# Mutating a nanobody against an Rdx family protein

The target is an Rdx family protein from Natronosalvus.

Target sequence: MTSLEIEYCHPCGFLDRALDVQAAVMRSFGGELESATLTVGDHGVFVVCVDDAVVFDVSEESFDVDEIVRAVRAEL

Starting nanobody, numbered sequentially: QVQLQESGGGLVQAGGSLRLSCAASGTIVSENINGWYRQAPGKEREFVATINYDDLTAYADSVKGRFTISRDNAKNTVYLQMNSLKPEDTAVYYCAVFEEGYYSYDYWGQGTQVTVSS

The predicted pose of the binder on its target:
């Protein structure tokens, strides 16, 4: 069973980014996921995970929704 | 084309102050989320501060009360005022612009060195 989680820094203003990623993933692969969760965080976090696998971290790479969607696909 | 030019880094004694500037072109800082991150040798890049388009700010716990992010919309420039500097603040400081929208991009400056001697 495969789950998507997005932890994002709400006080930083990253909510819209988190919503964009979740929408893109769910439109593409929603039937292959058990759940998708937005987790409110702080301290600059923006991390996208499929189960235990980190597929995007703002601390390591530049944001690109299409790249994130491809990385999610690779984990399904 | 978006360009970010950082300035204001240097060597300073502990307890001192520095102000970093990030002049932006090709994007409007007041319409985006602006941030400062830093990377010390042998460590991962870490969050320092953000200011969003509504002027709401967020800070890392380690800098709260000492650092202030601000911007001057007329100059299209973002600032980081760093007071009460500690040796632990030694790092390369990067400014960033996090654009809004579905096909948004992040832009990063080249970094400016801040060294705090004890």
């Amino acid at each position: 069973m495969t789950s998507l989680e997005i932890e994002y820094c709400h006080p930083c203003g990253f909510l819209d980014r988190a919503l964009d990623v979740q929408a893109a993933v769910m439109r593409s692969f929603g039937g292959e996921l058990e759940s998708a969760t937005l987790t409110v965080g702080d301290h600059g976090v923006f991390v996208v995970c499929v189960d235990d696998a980190v597929v995007f971290d703002v601390s390591e790479e530049s944001f690109d929704v299409d790249e994130i969607v491809r990385a999610v696909r690779a984990e399904l | 084309q978006v360009q970010l030019q950082e300035s204001g880094g240097g060597l300073v004694q502990a307890g001192g102050s520095l102000r970093l500037s990030c002049a932006a072109s090709g994007t409007i800082v007041s319409e985006n989320i602006n941030g400062w991150y830093r990377q010390a040798p042998g460590k991962e890049r870490e969050f320092v501060a953000t200011i969003n388009y509504d002027d709401l700010t967020a800070y890392a716990d380690s800098v709260k009360g000492r650092f202030t992010i601000s911007r001057d919309n007329a100059k299209n420039t973002v600032y980081l005022q760093m007071n009460s500097l500690k040796p632990e603040d030694t790092a390369v400081y990067y400014c960033a612009v996090f654009e809004e929208g579905y096909y948004s991009y992040d832009y990063w400056g080249q970094g400016t060195q801040v060294t705090v001697s004890s």

All structures and binding outcomes described here come from computation rather than measurement.

## 1. Position 100

With the starting nanobody as the template, E to D at position 100 leaves predicted binding about the same. This CDR3 residue lies near the target's D16, and shortening it still leaves two negative charges close together.

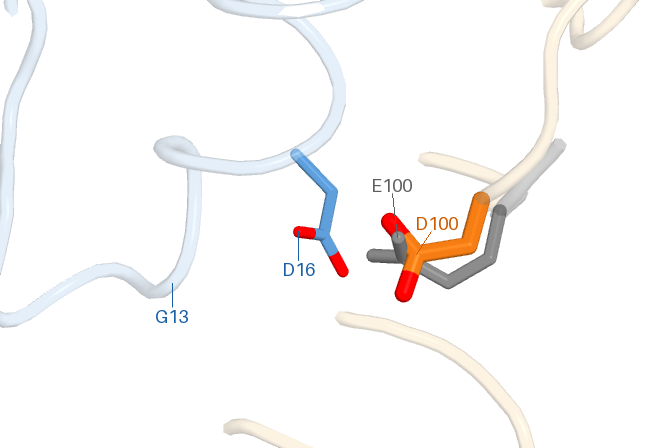
E to D at position 100, with the old side chain gray, the new one orange, and target residues G13 and D16 blue. Dashes in these pictures mark polar contacts in a single prediction; only those that persist from model to model count as bonds in the text.

## 2. Position 50

T to K at position 50, in CDR2, is predicted to weaken binding. The threonine rests against the target's C12, whereas the mutant cannot be placed reliably. A long, charged lysine may fit poorly where a small side chain sat.

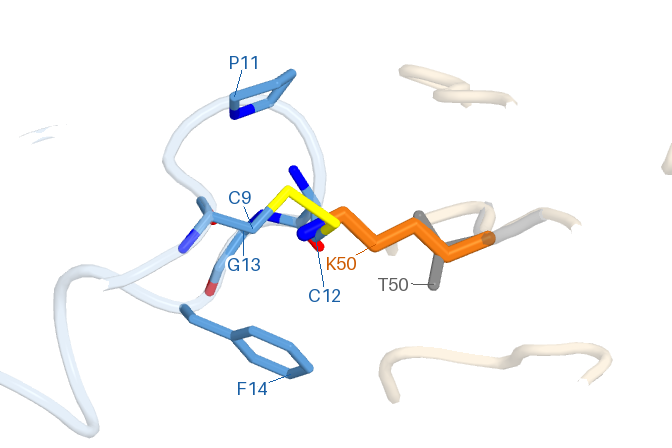
T to K at position 50, overlaid on the template's pose near target residues P11, C12 and G13.

## 3. Position 58

The mutant with A to D at position 58 is superior by the score and becomes the template. In CDR2, alanine touched the target's P11 and C12. Aspartate keeps P11, trades C12 for H43 and hydrogen-bonds to the H43 backbone, which alanine's side chain cannot do.

The backbone of binder Y59 also gains a hydrogen bond to H43, while binder D61 loses its hold there. Anchoring CDR2 to this target loop plausibly explains the gain.

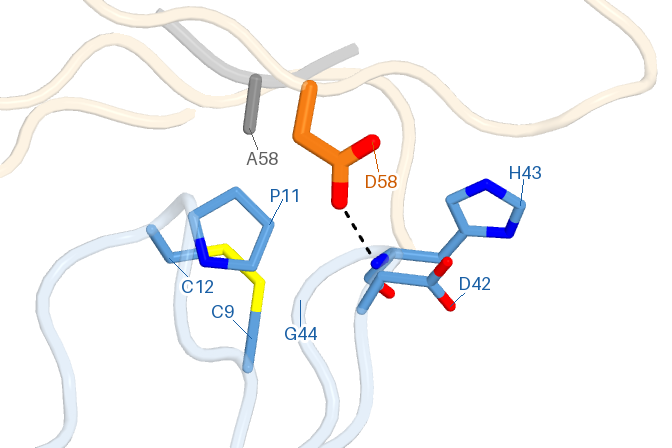
A to D at position 58, with target residues including P11, C12 and H43.

## 4. Position 98

Changing F to L at position 98 is predicted to weaken binding. This CDR3 phenylalanine spans the target's F14 and V58, but leucine reaches only F14. It seems too small to cover the hydrophobic patch.

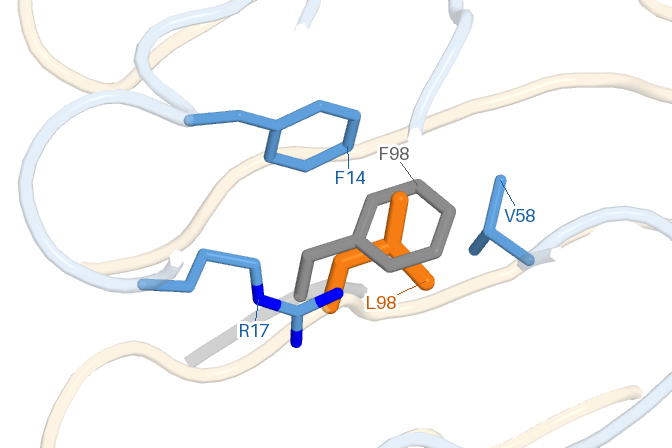
F to L at position 98, beside target residues F14, R17 and V58.

## 5. Position 105

Y to L at position 105, in CDR3, makes little difference by the score. Tyrosine only grazes the target's R17, and leucine only grazes R17 and F63, so little contact is at stake.

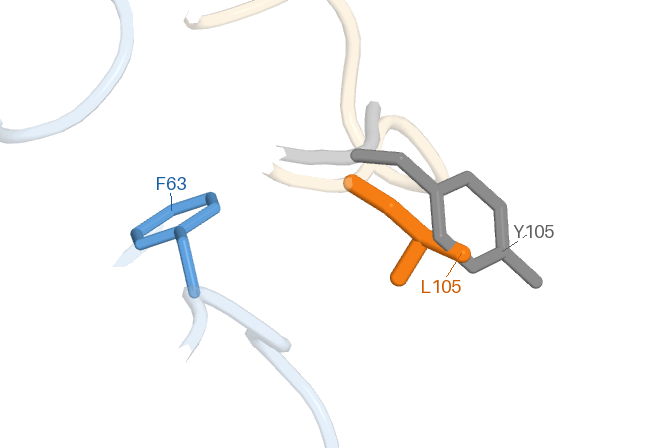
Y to L at position 105, near target residue F63.

## 6. Positions 33 and 101

Together, I to F at position 33 and G to Y at position 101 are predicted to weaken binding greatly. In the template, I33 of CDR1 nestles against the target's C12, G13 and F14, while G101 of CDR3 just brushes the target's D20. No reliable complex emerges for the mutant. Either new ring could crowd the interface, and their effects cannot be separated.

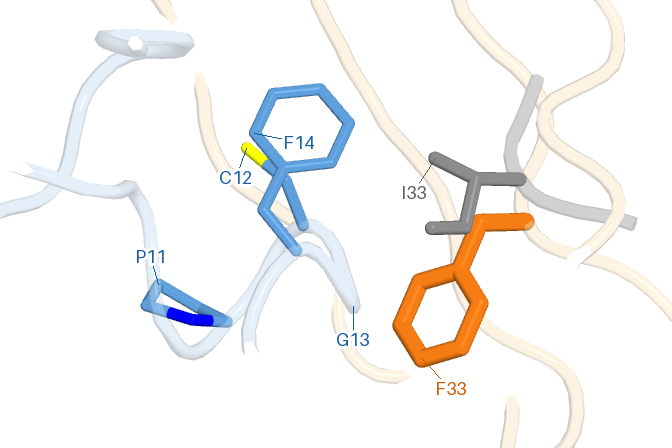
I to F at position 33, with target residues P11, C12, G13 and F14.

## 7. Position 59

Predicted binding is essentially unchanged by Y to H at position 59. This CDR2 residue hydrogen-bonds to the target's H43 through its backbone, which histidine does as well. Added hydrogen bonds from binder D58 and D61 to H43 bring no evident benefit.

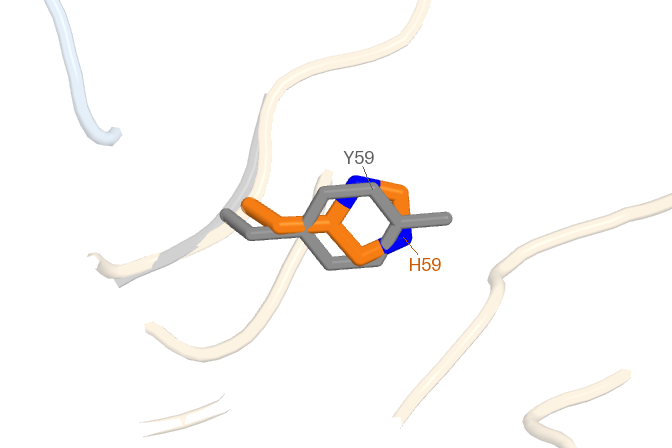
Y to H at position 59, with no target residue close enough to draw.

## 8. Position 100

E to R at position 100 is predicted to strengthen binding, and this mutant becomes the template. Arginine makes no persistent target contact, so the likely benefit is relief of repulsion from the target's D16. That reading also fits mutant 1, which kept the negative charge and gained nothing.

Elsewhere, binder Y53 gains a hydrogen bond to the backbone of target G13, binder Y103 meets target V65, and binder Y102 loses a hydrogen bond to target D66.

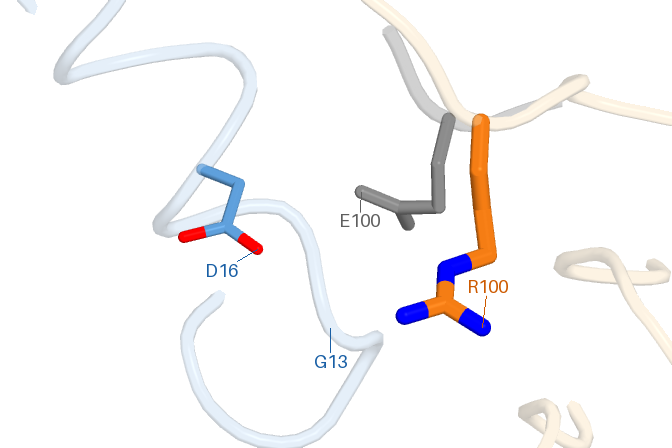
E to R at position 100, near target residues G13 and D16.

## 9. Positions 33 and 102

Combining I to F at position 33 with Y to I at position 102 gives a mutant far inferior by the score. The template's I33 contacts target G13 and F14, and its Y102, in CDR3, lies against target D20 and V65. The mutant's placement is uncertain. Because mutant 6 also carries F33, suspicion falls on that ring, but it is never tested alone.

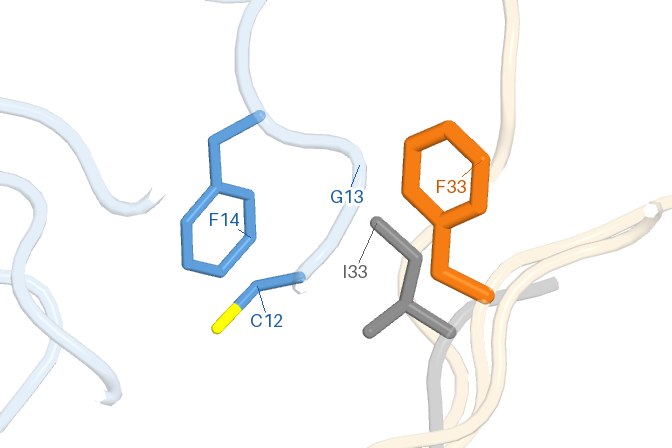
I to F at position 33, beside target residues C12, G13 and F14.

## 10. Position 98

On the current template, F to L at position 98 is predicted to weaken binding sharply. Leucine again keeps the target's F14 and loses V58. This time binder D58 also stops packing against target H43, and binder Y103 leaves target V65, which may explain the larger penalty.

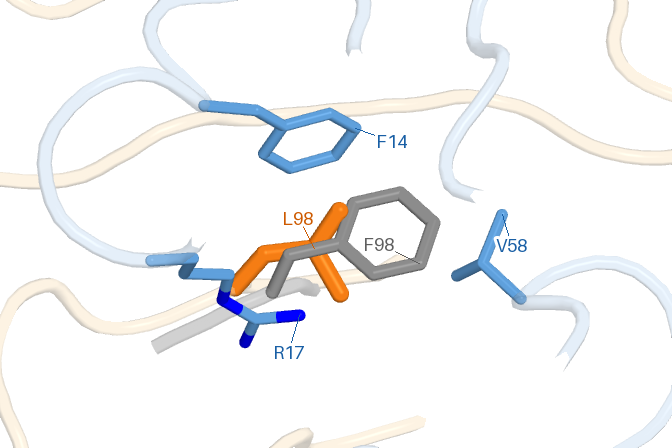
F to L at position 98, with target residues F14, R17 and V58.

## 11. Position 102

Y to G at position 102 is inferior by the score. Glycine makes a backbone hydrogen bond to the target's D20, but this apparently cannot replace the tyrosine's broad contact with D20 and V65.

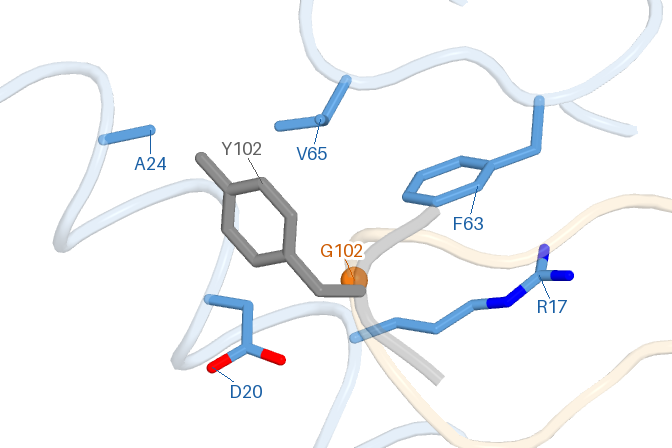
Y to G at position 102, with target residues including D20 and V65.

## 12. Positions 98 and 106

Pairing F to D at position 98 with D to E at position 106 is predicted to weaken binding severely. In the template, F98 covers target F14 and V58. Binder D106, also in CDR3, forms a salt bridge with target R17 and a hydrogen bond to the backbone of target F63.

The mutant yields no dependable binding geometry. A charge on the hydrophobic patch, an overlong acid at position 106, or both could be responsible.

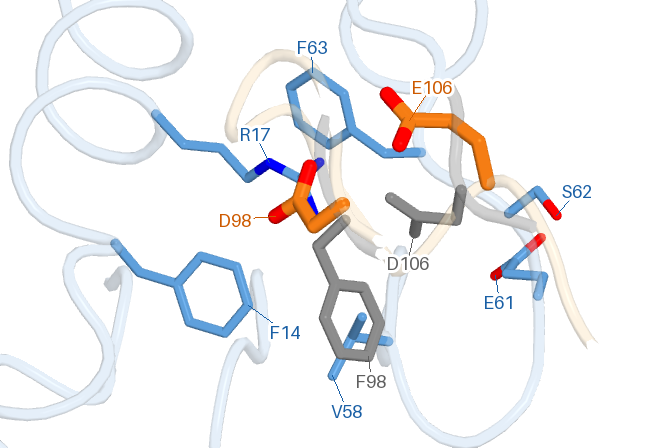
F to D at position 98 and D to E at position 106, overlaid on the template's pose near target residues F14, R17, V58 and F63.

## 13. Position 106

The mutation D to H at position 106 proves inferior by the score. Histidine hydrogen-bonds to the target's R17 and finds contacts with V58, E61 and S62, but gives up the salt bridge and the bond to the F63 backbone. The charge pairing and geometry of aspartate appear to matter more than a wider spread of contacts.

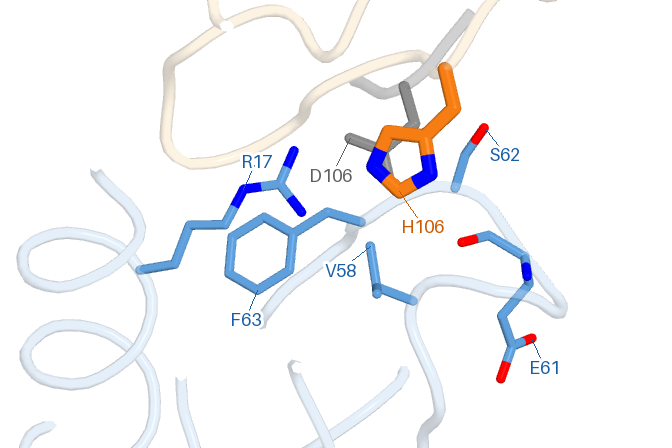
D to H at position 106, among target residues R17, V58, E61, S62 and F63.

## 14. Positions 56 and 98

L to I at position 56, together with F to L at position 98, is predicted to weaken binding. In CDR2, isoleucine turns a marginal contact with target P11 into closer packing, while L98 again misses target V58. The penalty is smaller than in mutant 10, so I56 may compensate in part.

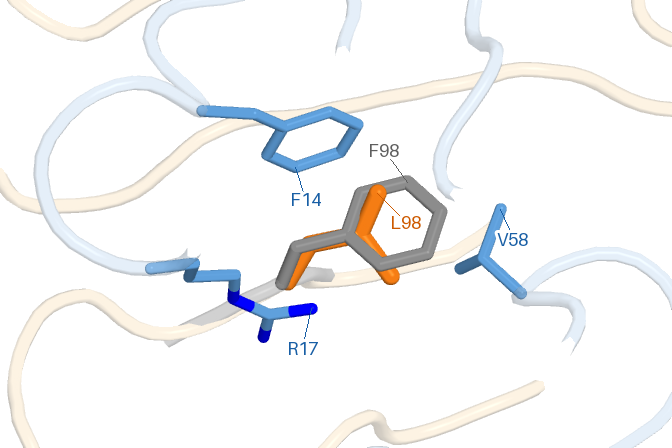
F to L at position 98, near target residues F14, R17 and V58.

## 15. Position 56

With L to W at position 56, the mutant is about level with the template by the score. Despite its size, tryptophan only skims the target's P11, as leucine did.

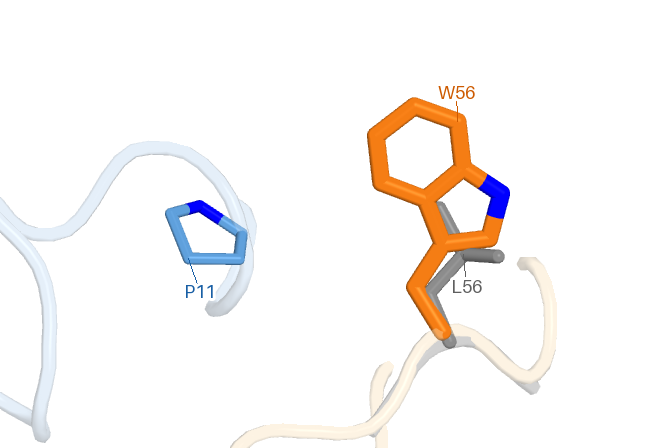
L to W at position 56, beside target residue P11.

## 16. Position 58

D to F at position 58 is far inferior by the score. The ring lies against the target's C9, P11 and D42 but abandons H43. Two hydrogen bonds also disappear, from binder N52 to the P11 backbone and from the backbone of binder Y59 to H43. The extra bulk probably disturbs the polar fit of CDR2.

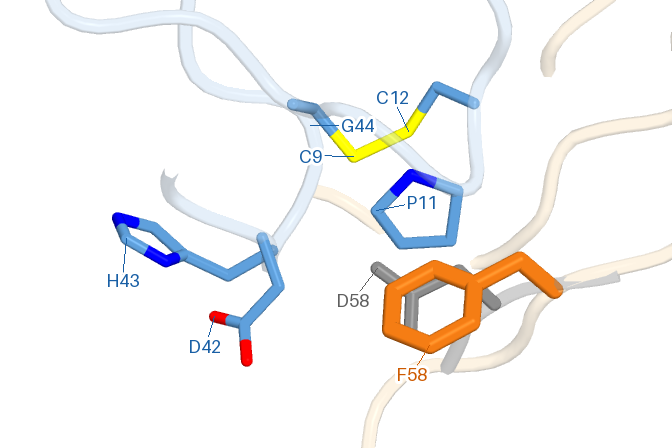
D to F at position 58, with target residues including C9, P11, D42 and H43.

## 17. Positions 104 and 105

S to G at position 104 and Y to K at position 105 are jointly predicted to strengthen binding, and both CDR3 mutations are kept. Position 104 stays at the fringe of target R17 and F63, while K105 replaces a glancing contact with a salt bridge to target D64. Binder Y102 also regains its hydrogen bond to target D66, although binder Y103 leaves target V65. The salt bridge is a plausible cause, given that leucine at 105 made little difference, but neither mutation is tested alone.

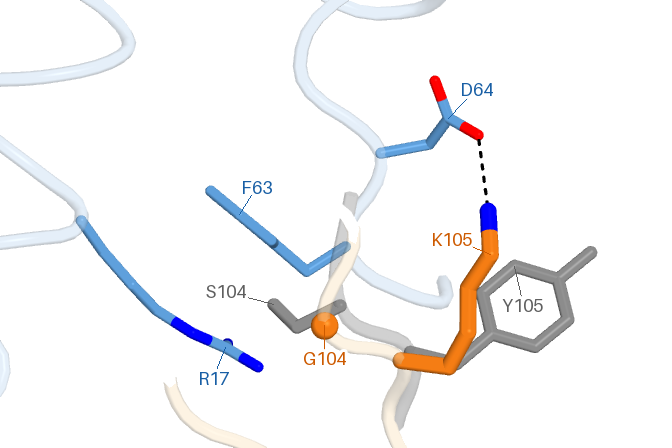
S to G at position 104 and Y to K at position 105, with target residues R17, F63 and D64.

## The final design and what the target favors

Mutant 17 is the best overall, carrying D58, R100, G104 and K105. It is far superior to the starting nanobody by the score, although its interface is predicted with only moderate confidence.

Final sequence: QVQLQESGGGLVQAGGSLRLSCAASGTIVSENINGWYRQAPGKEREFVATINYDDLTDYADSVKGRFTISRDNAKNTVYLQMNSLKPEDTAVYYCAVFERGYYGKDYWGQGTQVTVSS

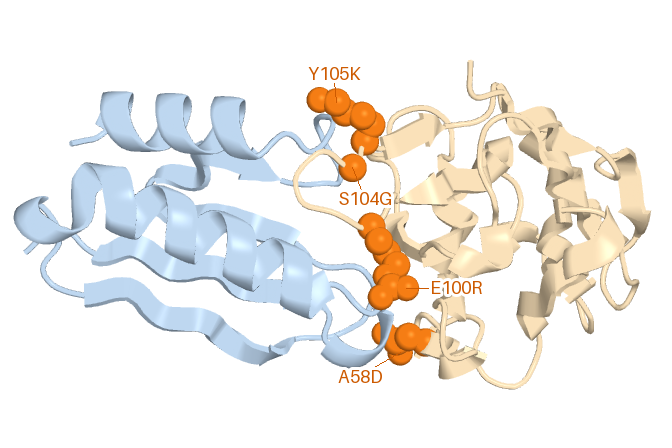
The final complex, with the target pale blue, the binder pale orange and side chains that differ from the start as orange spheres.

Around the target's P11 to F14 and its H43 loop, the predictions favor compact binder residues: a hydrogen-bonding aspartate at 58, threonine at 50 and probably isoleucine at 33. In CDR3 they favor aromatic rings at 98, spanning target F14 and V58, and at 102, against target D20 and V65. They also favor complementary charges: aspartate at 106 for target R17, arginine in place of an acid at 100 near target D16, and lysine at 105, accompanied by glycine at 104, for target D64.

Binder positions 56 and 59 tolerate the substitutions tried. The changes to avoid, on these predictions, are a bulky ring at 58 and possibly 33, lysine at 50, loss of the ring at 98 or 102, and loss of the salt bridge at 106.